User: The target is a bacterial carrier domain-containing protein: MTTNDWTRAQLVECVLESVRQLLAVGADFNPQSDLVAAGLDSLAVTQLMLAIEERTGIWVDESRLTPDNLRSAETLAACVYEQLADG
The starting design is a 68-residue minibinder: SSDDDEAFLRRMLERPDEHERLLDQMLAELEASGGGPEVEAARRKVIRIRDRQRRILRNIMESWLRKR

Here is the predicted structure of the unmutated complex.
């Protein structure tokens, strides 16, 4: 199977794991948790995008990096999934 | 909400010059370390991070101004 077999749930797990490595979040941090409240900043966004590219091969278009898409691991994973499906 | 959008912008625009200085310092340290495939790979990665951060910040600012 190809790398394009990523499901939305798998992307949520990928993003969540990357967030846990970049931010000091506890065990109760979940896919709906607010990333900005957890400490997401411009450098962390950059590092997160690089981690996603390394894991999935997907170069997330910077125009999709809006406040709504970056709110949580769930919304970011949906953004990645939609870009993968489009492309 | 607009309050959530403002918090997002505040976080993204906080200390971008400090982050850029850190990345530039890392590049200077790598150049001082001499050559080799591991050093060059690390240098390329830091350059990619810096360039990406600049594009991300530009896009965030332009998107927010367009919404206003």
């Amino acid at each position: 199977m190809t790398t394009n077999d990523w499901t939305r749930a798998q992307l949520v797990e990928c993003v969540l794991e990357s967030v846990r490595q970049l931010l000091a979040v506890g065990a109760d941090f979940n896919p709906q948790s607010d990333l900005v409240a957890a400490g997401l900043d411009s450098l962390a966004v950059t590092q997160l995008m690089l981690a996603i590219e390394e894991r999935t091969g997907i170069w997330v278009d910077e125009s999709r990096l809006t406040p709504d898409n970056l709110r949580s691991a769930e919304t970011l994973a949906a953004c990645v999934y939609e870009q993968l499906a489009d492309g | 909400s607009s309050d959530d959008d403002e918090a997002f912008l505040r976080r993204m625009l906080e200390r971008p010059d400090e982050h850029e200085r850190l990345l530039d310092q890392m590049l200077a340290e790598l150049e001082a370390s001499g050559g080799g495939p591991e050093v060059e790979a690390a240098r390329r990665k830091v350059i990619r991070i810096r360039d990406r951060q600049r594009r991300i910040l530009r896009n965030i600012m332009e998107s927010w101004l367009r919404k206003r």
What is the site like?

Model: The target offers nonpolar side chains, including Val36, Leu43, Val45, Leu50, Trp59, Leu65 and Pro67, among polar Ser42 and Thr46 and acidic Asp41, Glu53 and Glu62. All structures and binding effects discussed here are computed, not measured.

User: Each round makes replacements in the current lead, initially the starting binder. What does phenylalanine 8 to histidine do?

Model: It ranks worse. The ring in helix 1 becomes smaller and more polar, but neither version is placed reliably on the target, so contacts cannot explain the drop.

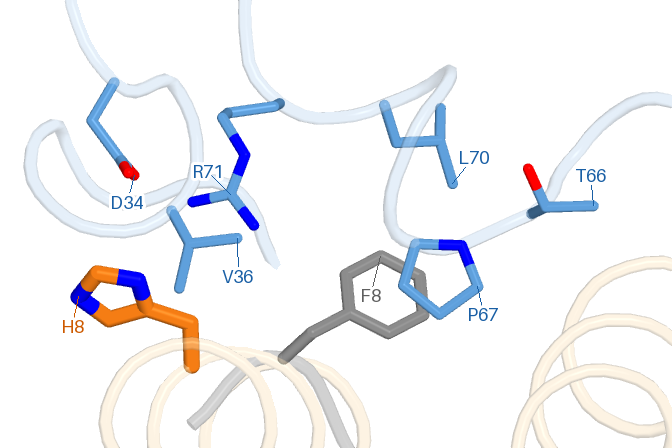
Phenylalanine 8 to histidine, old side chain gray and new orange, with target Val36, Thr66, Pro67 and Leu70 in blue. Only one of the repeated predictions is pictured each time, with dashes for its possible hydrogen bonds; the text follows the consensus of the predictions, so the two can differ.

User: What about isoleucine 49 to methionine with leucine 57 to tyrosine?

Model: The pair is predicted to be harmful. Two branched side chains in helix 3 give way to a flexible chain and an aromatic ring. The binding geometry stays uncertain, and neither replacement can be singled out.

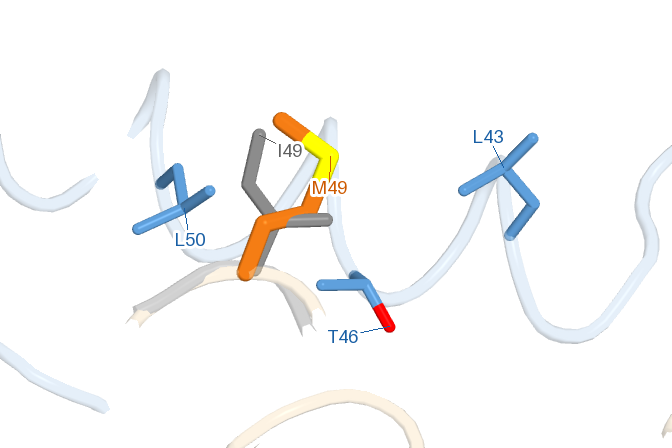
Isoleucine 49 to methionine, with target Leu43, Thr46 and Leu50.

User: And lysine 45 to tyrosine?

Model: It ranks about the same and is not kept. The lysine in helix 3 has no dependable contacts, and the tyrosine only grazes target Gln47 and Leu50, perhaps too lightly to matter.

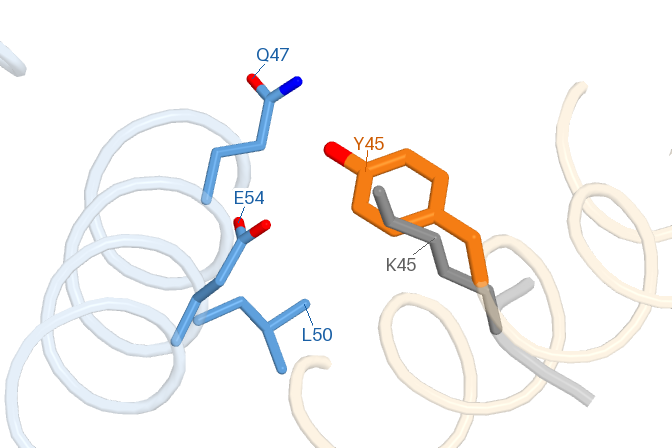
Lysine 45 to tyrosine, with target Gln47, Leu50 and Glu54.

User: How does phenylalanine 8 to methionine fare alongside methionine 12 to leucine?

Model: It comes out behind in the prediction. Both helix 1 positions stay nonpolar while changing shape, but there is no trustworthy complex to show why that hurts.

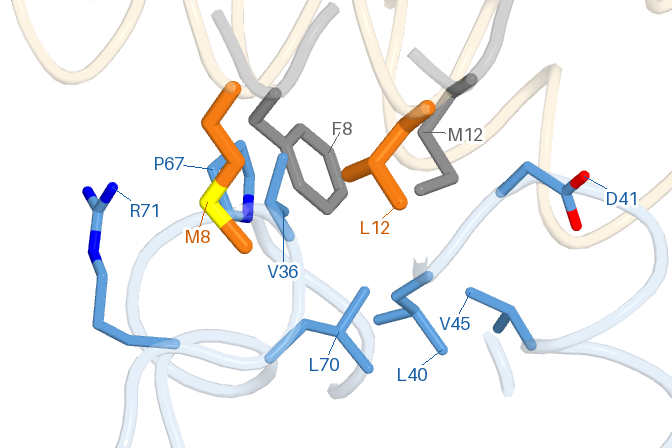
Phenylalanine 8 to methionine and methionine 12 to leucine, with target Val36, Leu40, Val45 and Pro67.

User: What happens with histidine 19 to valine, in helix 2?

Model: This is predicted to weaken binding. Valine gives up a ring capable of hydrogen bonding, although the docking is too uncertain to identify a lost partner.

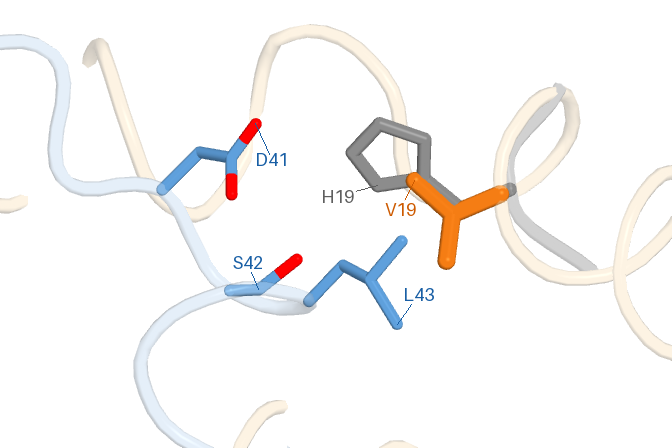
Histidine 19 to valine, with target Asp41, Ser42 and Leu43.

User: And phenylalanine 8 to glutamate?

Model: The design ranks lower, still without a settled placement. As with histidine, a polar group displaces the nonpolar ring, which suggests this position prefers a hydrophobic side chain.

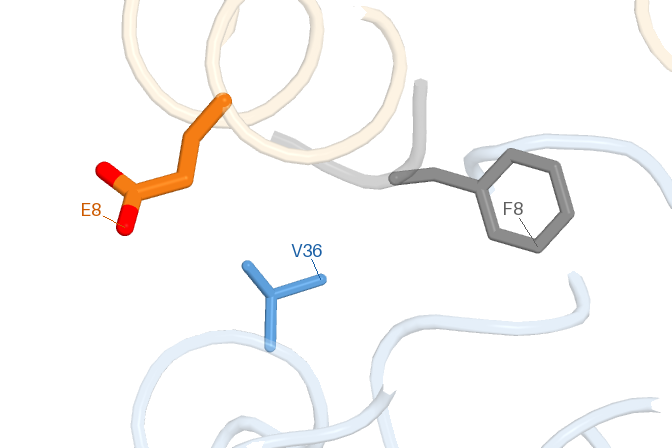
Phenylalanine 8 to glutamate, with target Val36 and the old binder laid onto the new pose.

User: Suppose we combine arginine 11 to serine and methionine 12 to histidine?

Model: Together they rank worse. Helix 1 loses both a positive charge and a nonpolar chain, and no reliable contacts indicate which loss matters.

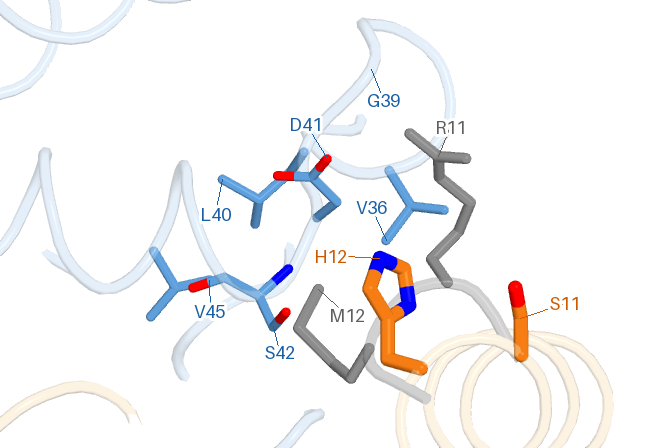
Arginine 11 to serine and methionine 12 to histidine, with target Gly39, Leu40, Asp41 and Val45.

User: What about methionine 12 to threonine?

Model: It is predicted to be harmless but brings no gain, so methionine stays. Threonine is shorter and more polar, though a binder with no defined docking may reveal little about that difference.

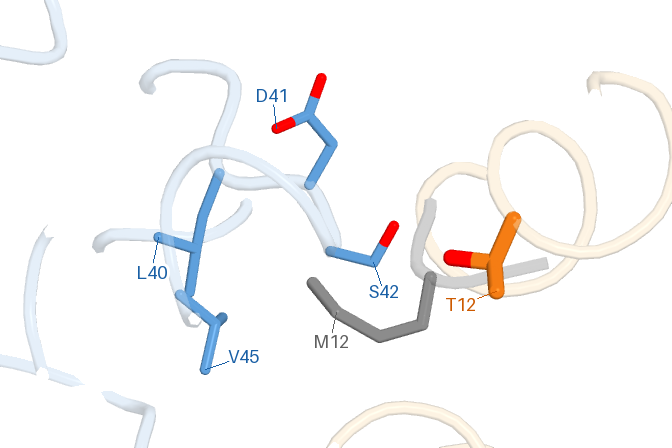
Methionine 12 to threonine, with target Leu40, Asp41, Ser42 and Val45.

User: And isoleucine 56 to alanine?

Model: That ranks lower. Alanine suits a helix but removes nonpolar bulk from helix 3. Lost packing is plausible, though the uncertain structures cannot confirm it.

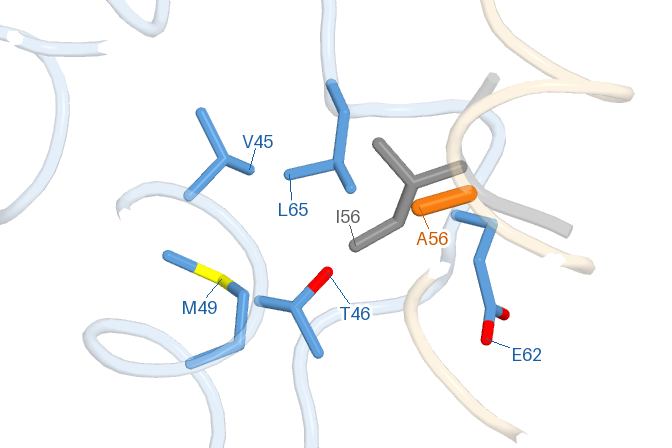
Isoleucine 56 to alanine, with target Val45, Thr46 and Leu65.

User: What does methionine 12 to lysine do?

Model: It is predicted to be harmful. Lysine is also long and flexible, so its charge may be the problem, but neither design docks clearly enough to tell.

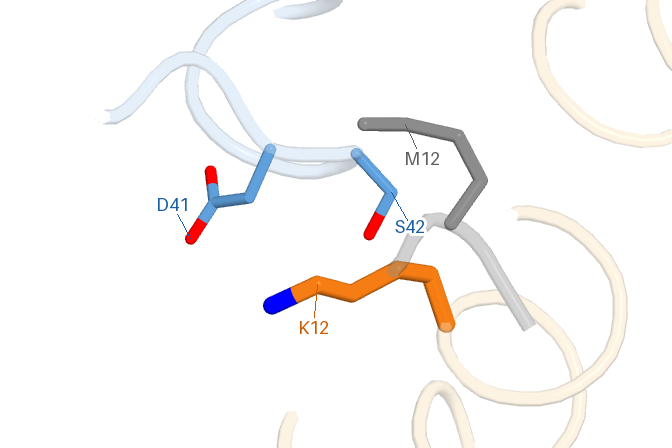
Methionine 12 to lysine, with target Asp41 and Ser42 and the old binder superposed on the new pose.

User: How about asparagine 59 to serine?

Model: This ranks better and becomes the current lead. The binder now takes a defined position, where Ser59 in helix 3 rests against target Glu62 and hydrogen bonds to its backbone. The shorter polar side chain may let the helix sit closer.

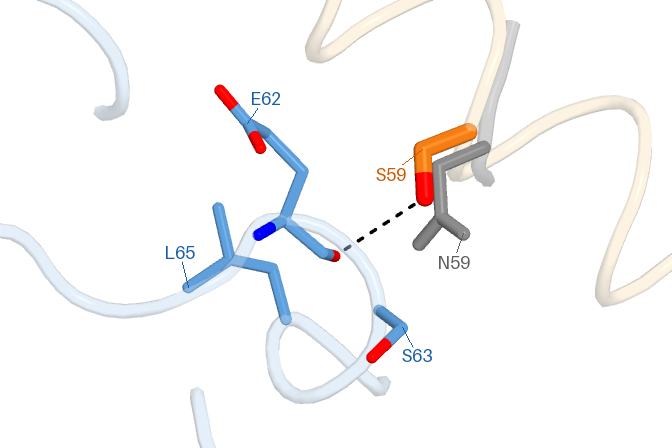
Asparagine 59 to serine, with target Glu62, Ser63 and Leu65.

User: On that background, what does methionine 12 to leucine do alone?

Model: It is predicted to weaken binding. Met12 nestles against target Leu40, Asp41, Ser42 and Val45, whereas with leucine the binder's placement becomes uncertain again. A branched chain may fit this spot less well than flexible methionine.

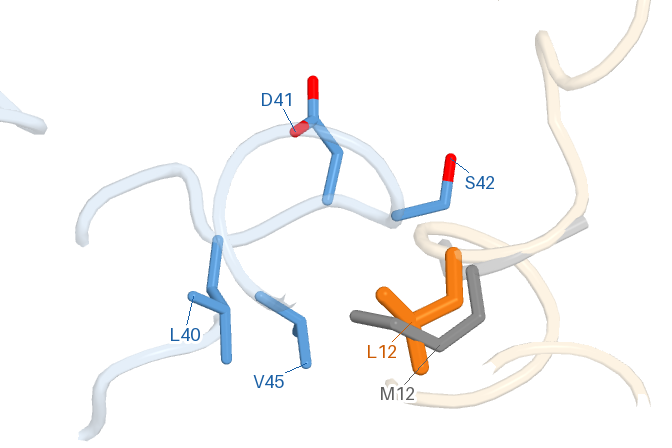
Methionine 12 to leucine, with target Leu40, Asp41, Ser42 and Val45.

User: And serine 63 to tryptophan, toward the end of helix 3?

Model: The replacement is predicted to be helpful and is carried forward. The serine has no consistent partner, while tryptophan lies against target Thr66 and Pro67, probably because its broad ring can reach and cover them. Binder Ser59 also gains a hydrogen bond to the backbone of target Ser63.

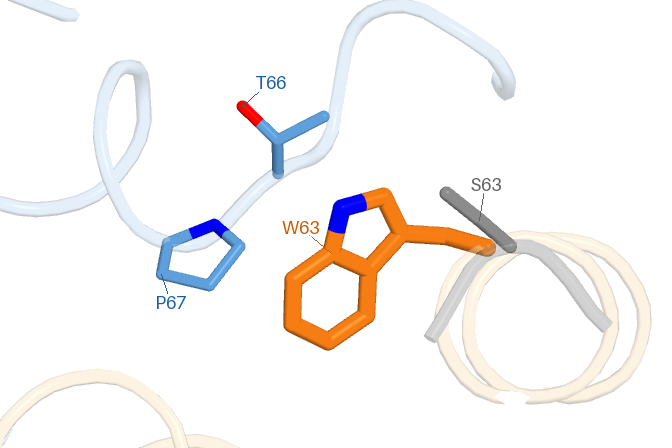
Serine 63 to tryptophan, with target Thr66 and Pro67.

User: What about glutamine 53 to arginine with isoleucine 60 to methionine?

Model: The pair comes out ahead in the prediction, and both helix 3 replacements join the current lead. Arg53 keeps glutamine's hydrogen bond to target Ser42 and its contacts with Leu43 and Thr46, and adds packing against Ser42. Ile60 only brushes target Leu65, and Met60 is similarly light on Val45, Leu65 and Leu70. Arginine's longer chain may fit more snugly, but this round does not separate the two effects.

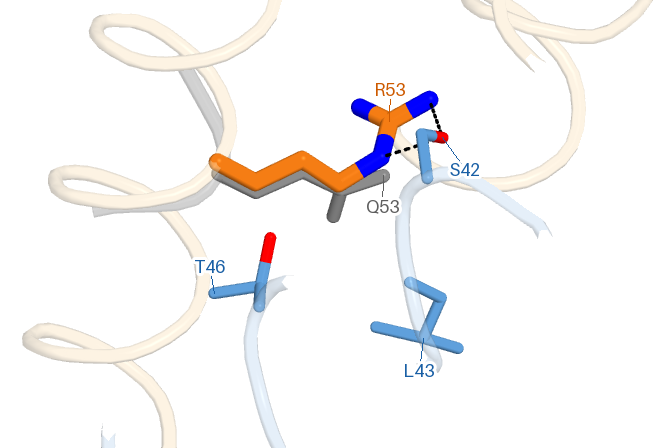
Glutamine 53 to arginine, with target Ser42, Leu43 and Thr46.

User: Next door, what does arginine 52 to tyrosine do?

Model: It ranks worse. Arg52 lies along target Leu50 and Trp59 and forms a salt bridge with Glu53. Tyrosine keeps that packing, adds Thr46 and Met49, and hydrogen bonds to the Val60 backbone, while binder Arg48 takes up a bridge to Glu53.

Elsewhere, however, binder Phe8 loses target Thr66, binder Arg11 loses target Asp41, and binder His19 loses its hydrogen bond to target Ser42. Accommodating the ring may shift the binder at the expense of its other helices.

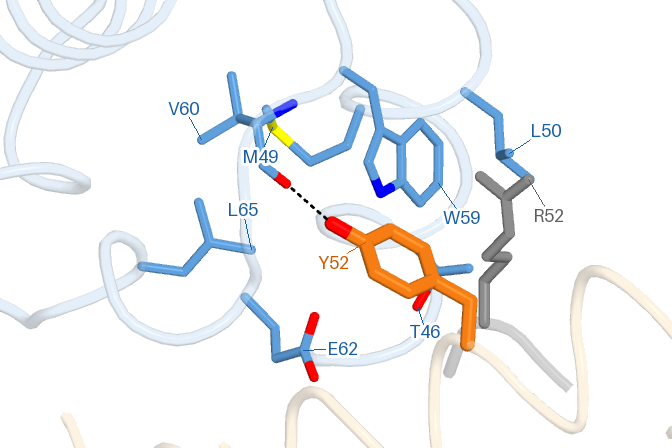
Arginine 52 to tyrosine, with target Thr46, Met49, Leu50, Trp59 and Val60.

User: And alanine 42 to glutamate with isoleucine 49 to leucine?

Model: The ranking is essentially unchanged, so neither helix 3 replacement is kept. Binder position 42 has no lasting target contact either way. Leu49 settles against target Leu43, Thr46, Gln47 and Leu50, which isoleucine only skims, and binder Arg48 gains a salt bridge to target Glu53. Those gains may be offset as binder Arg11 and Met12 lose their packing against target Asp41 and Ser42, respectively.

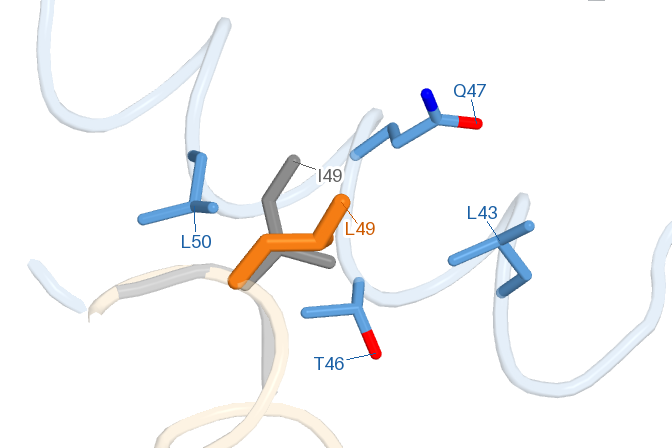
Isoleucine 49 to leucine, with target Leu43, Thr46, Gln47 and Leu50.

User: How does histidine 19 to glutamine fare?

Model: It comes out about level, and histidine stays. His19 touches target Asp41 and Leu43 and hydrogen bonds to Ser42. Glutamine still touches Leu43 and hydrogen bonds to Asp41, Ser42 and the Leu43 backbone. Binder Arg11 and Met12 lose the same contacts as in the previous round, which may cancel the benefit.

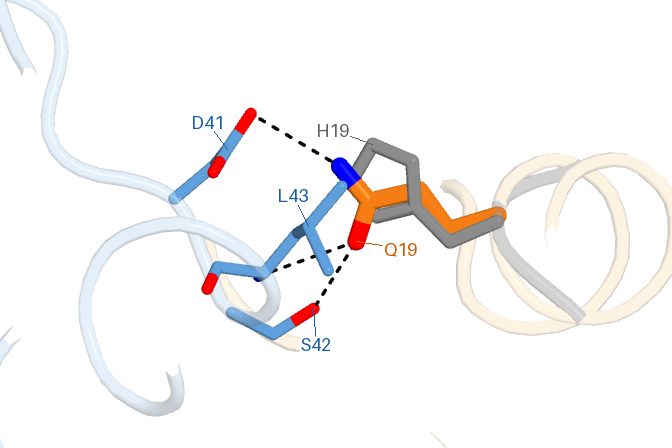
Histidine 19 to glutamine, with target Asp41, Ser42 and Leu43.

User: And methionine 12 to histidine by itself?

Model: It ranks lower. Histidine keeps contact with target Asp41 and Val45 but loses Leu40 and Ser42, and binder Arg11 no longer rests against Asp41. A rigid polar ring seems to follow this surface less well than methionine.

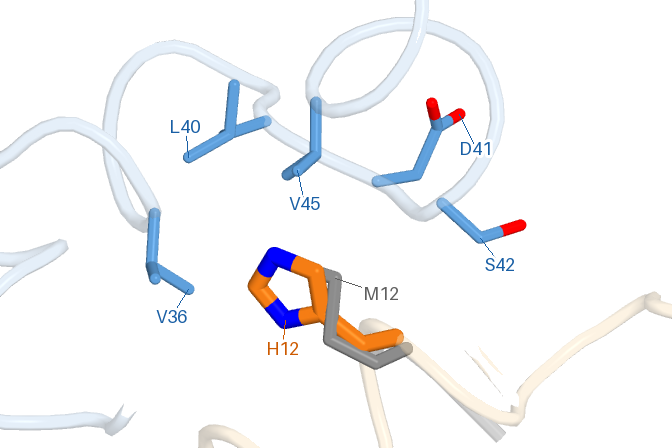
Methionine 12 to histidine, with target Leu40, Asp41, Ser42 and Val45.

User: Which design ranks highest overall?

Model: The one combining asparagine 59 to serine, serine 63 to tryptophan, glutamine 53 to arginine and isoleucine 60 to methionine. It ranks far better than the start, with a confidently predicted interface.
Its sequence is: SSDDDEAFLRRMLERPDEHERLLDQMLAELEASGGGPEVEAARRKVIRIRDRRRRILRSMMEWWLRKR

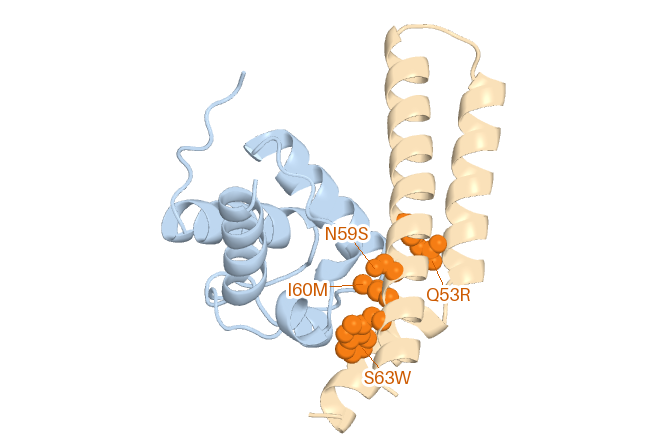
The whole final complex, target pale blue and binder pale orange, with side chains that differ from the start as orange spheres.

User: What does this target want from a binder?

Model: In helix 1, the predictions favor nonpolar side chains: Phe8 against target Val36, Pro67 and Leu70, and flexible Met12 against Leu40 and Val45. Beside them, binder Arg11 hydrogen bonds to the target backbone at Gly39 and Leu40. In helix 2, position 19 suits a hydrogen-bonding partner for target Ser42, either histidine or glutamine.

In helix 3, they favor bulky Ile56 against target Val45, Trp59 and Leu65, small polar Ser59 at the backbone of target Glu62 and Ser63, and aromatic Trp63 over target Thr66 and Pro67. Binder Arg52 and Arg55 pair with target Glu53 and Glu62, while the binder's Arg53 and Met60 are supported only as a combination.

The predictions argue against polar residues at 8, leucine, lysine or histidine at 12, valine at 19, tyrosine at 52 and alanine at 56. Extra local contacts bring no predicted gain here when they come with a looser fit around target Asp41 and Ser42.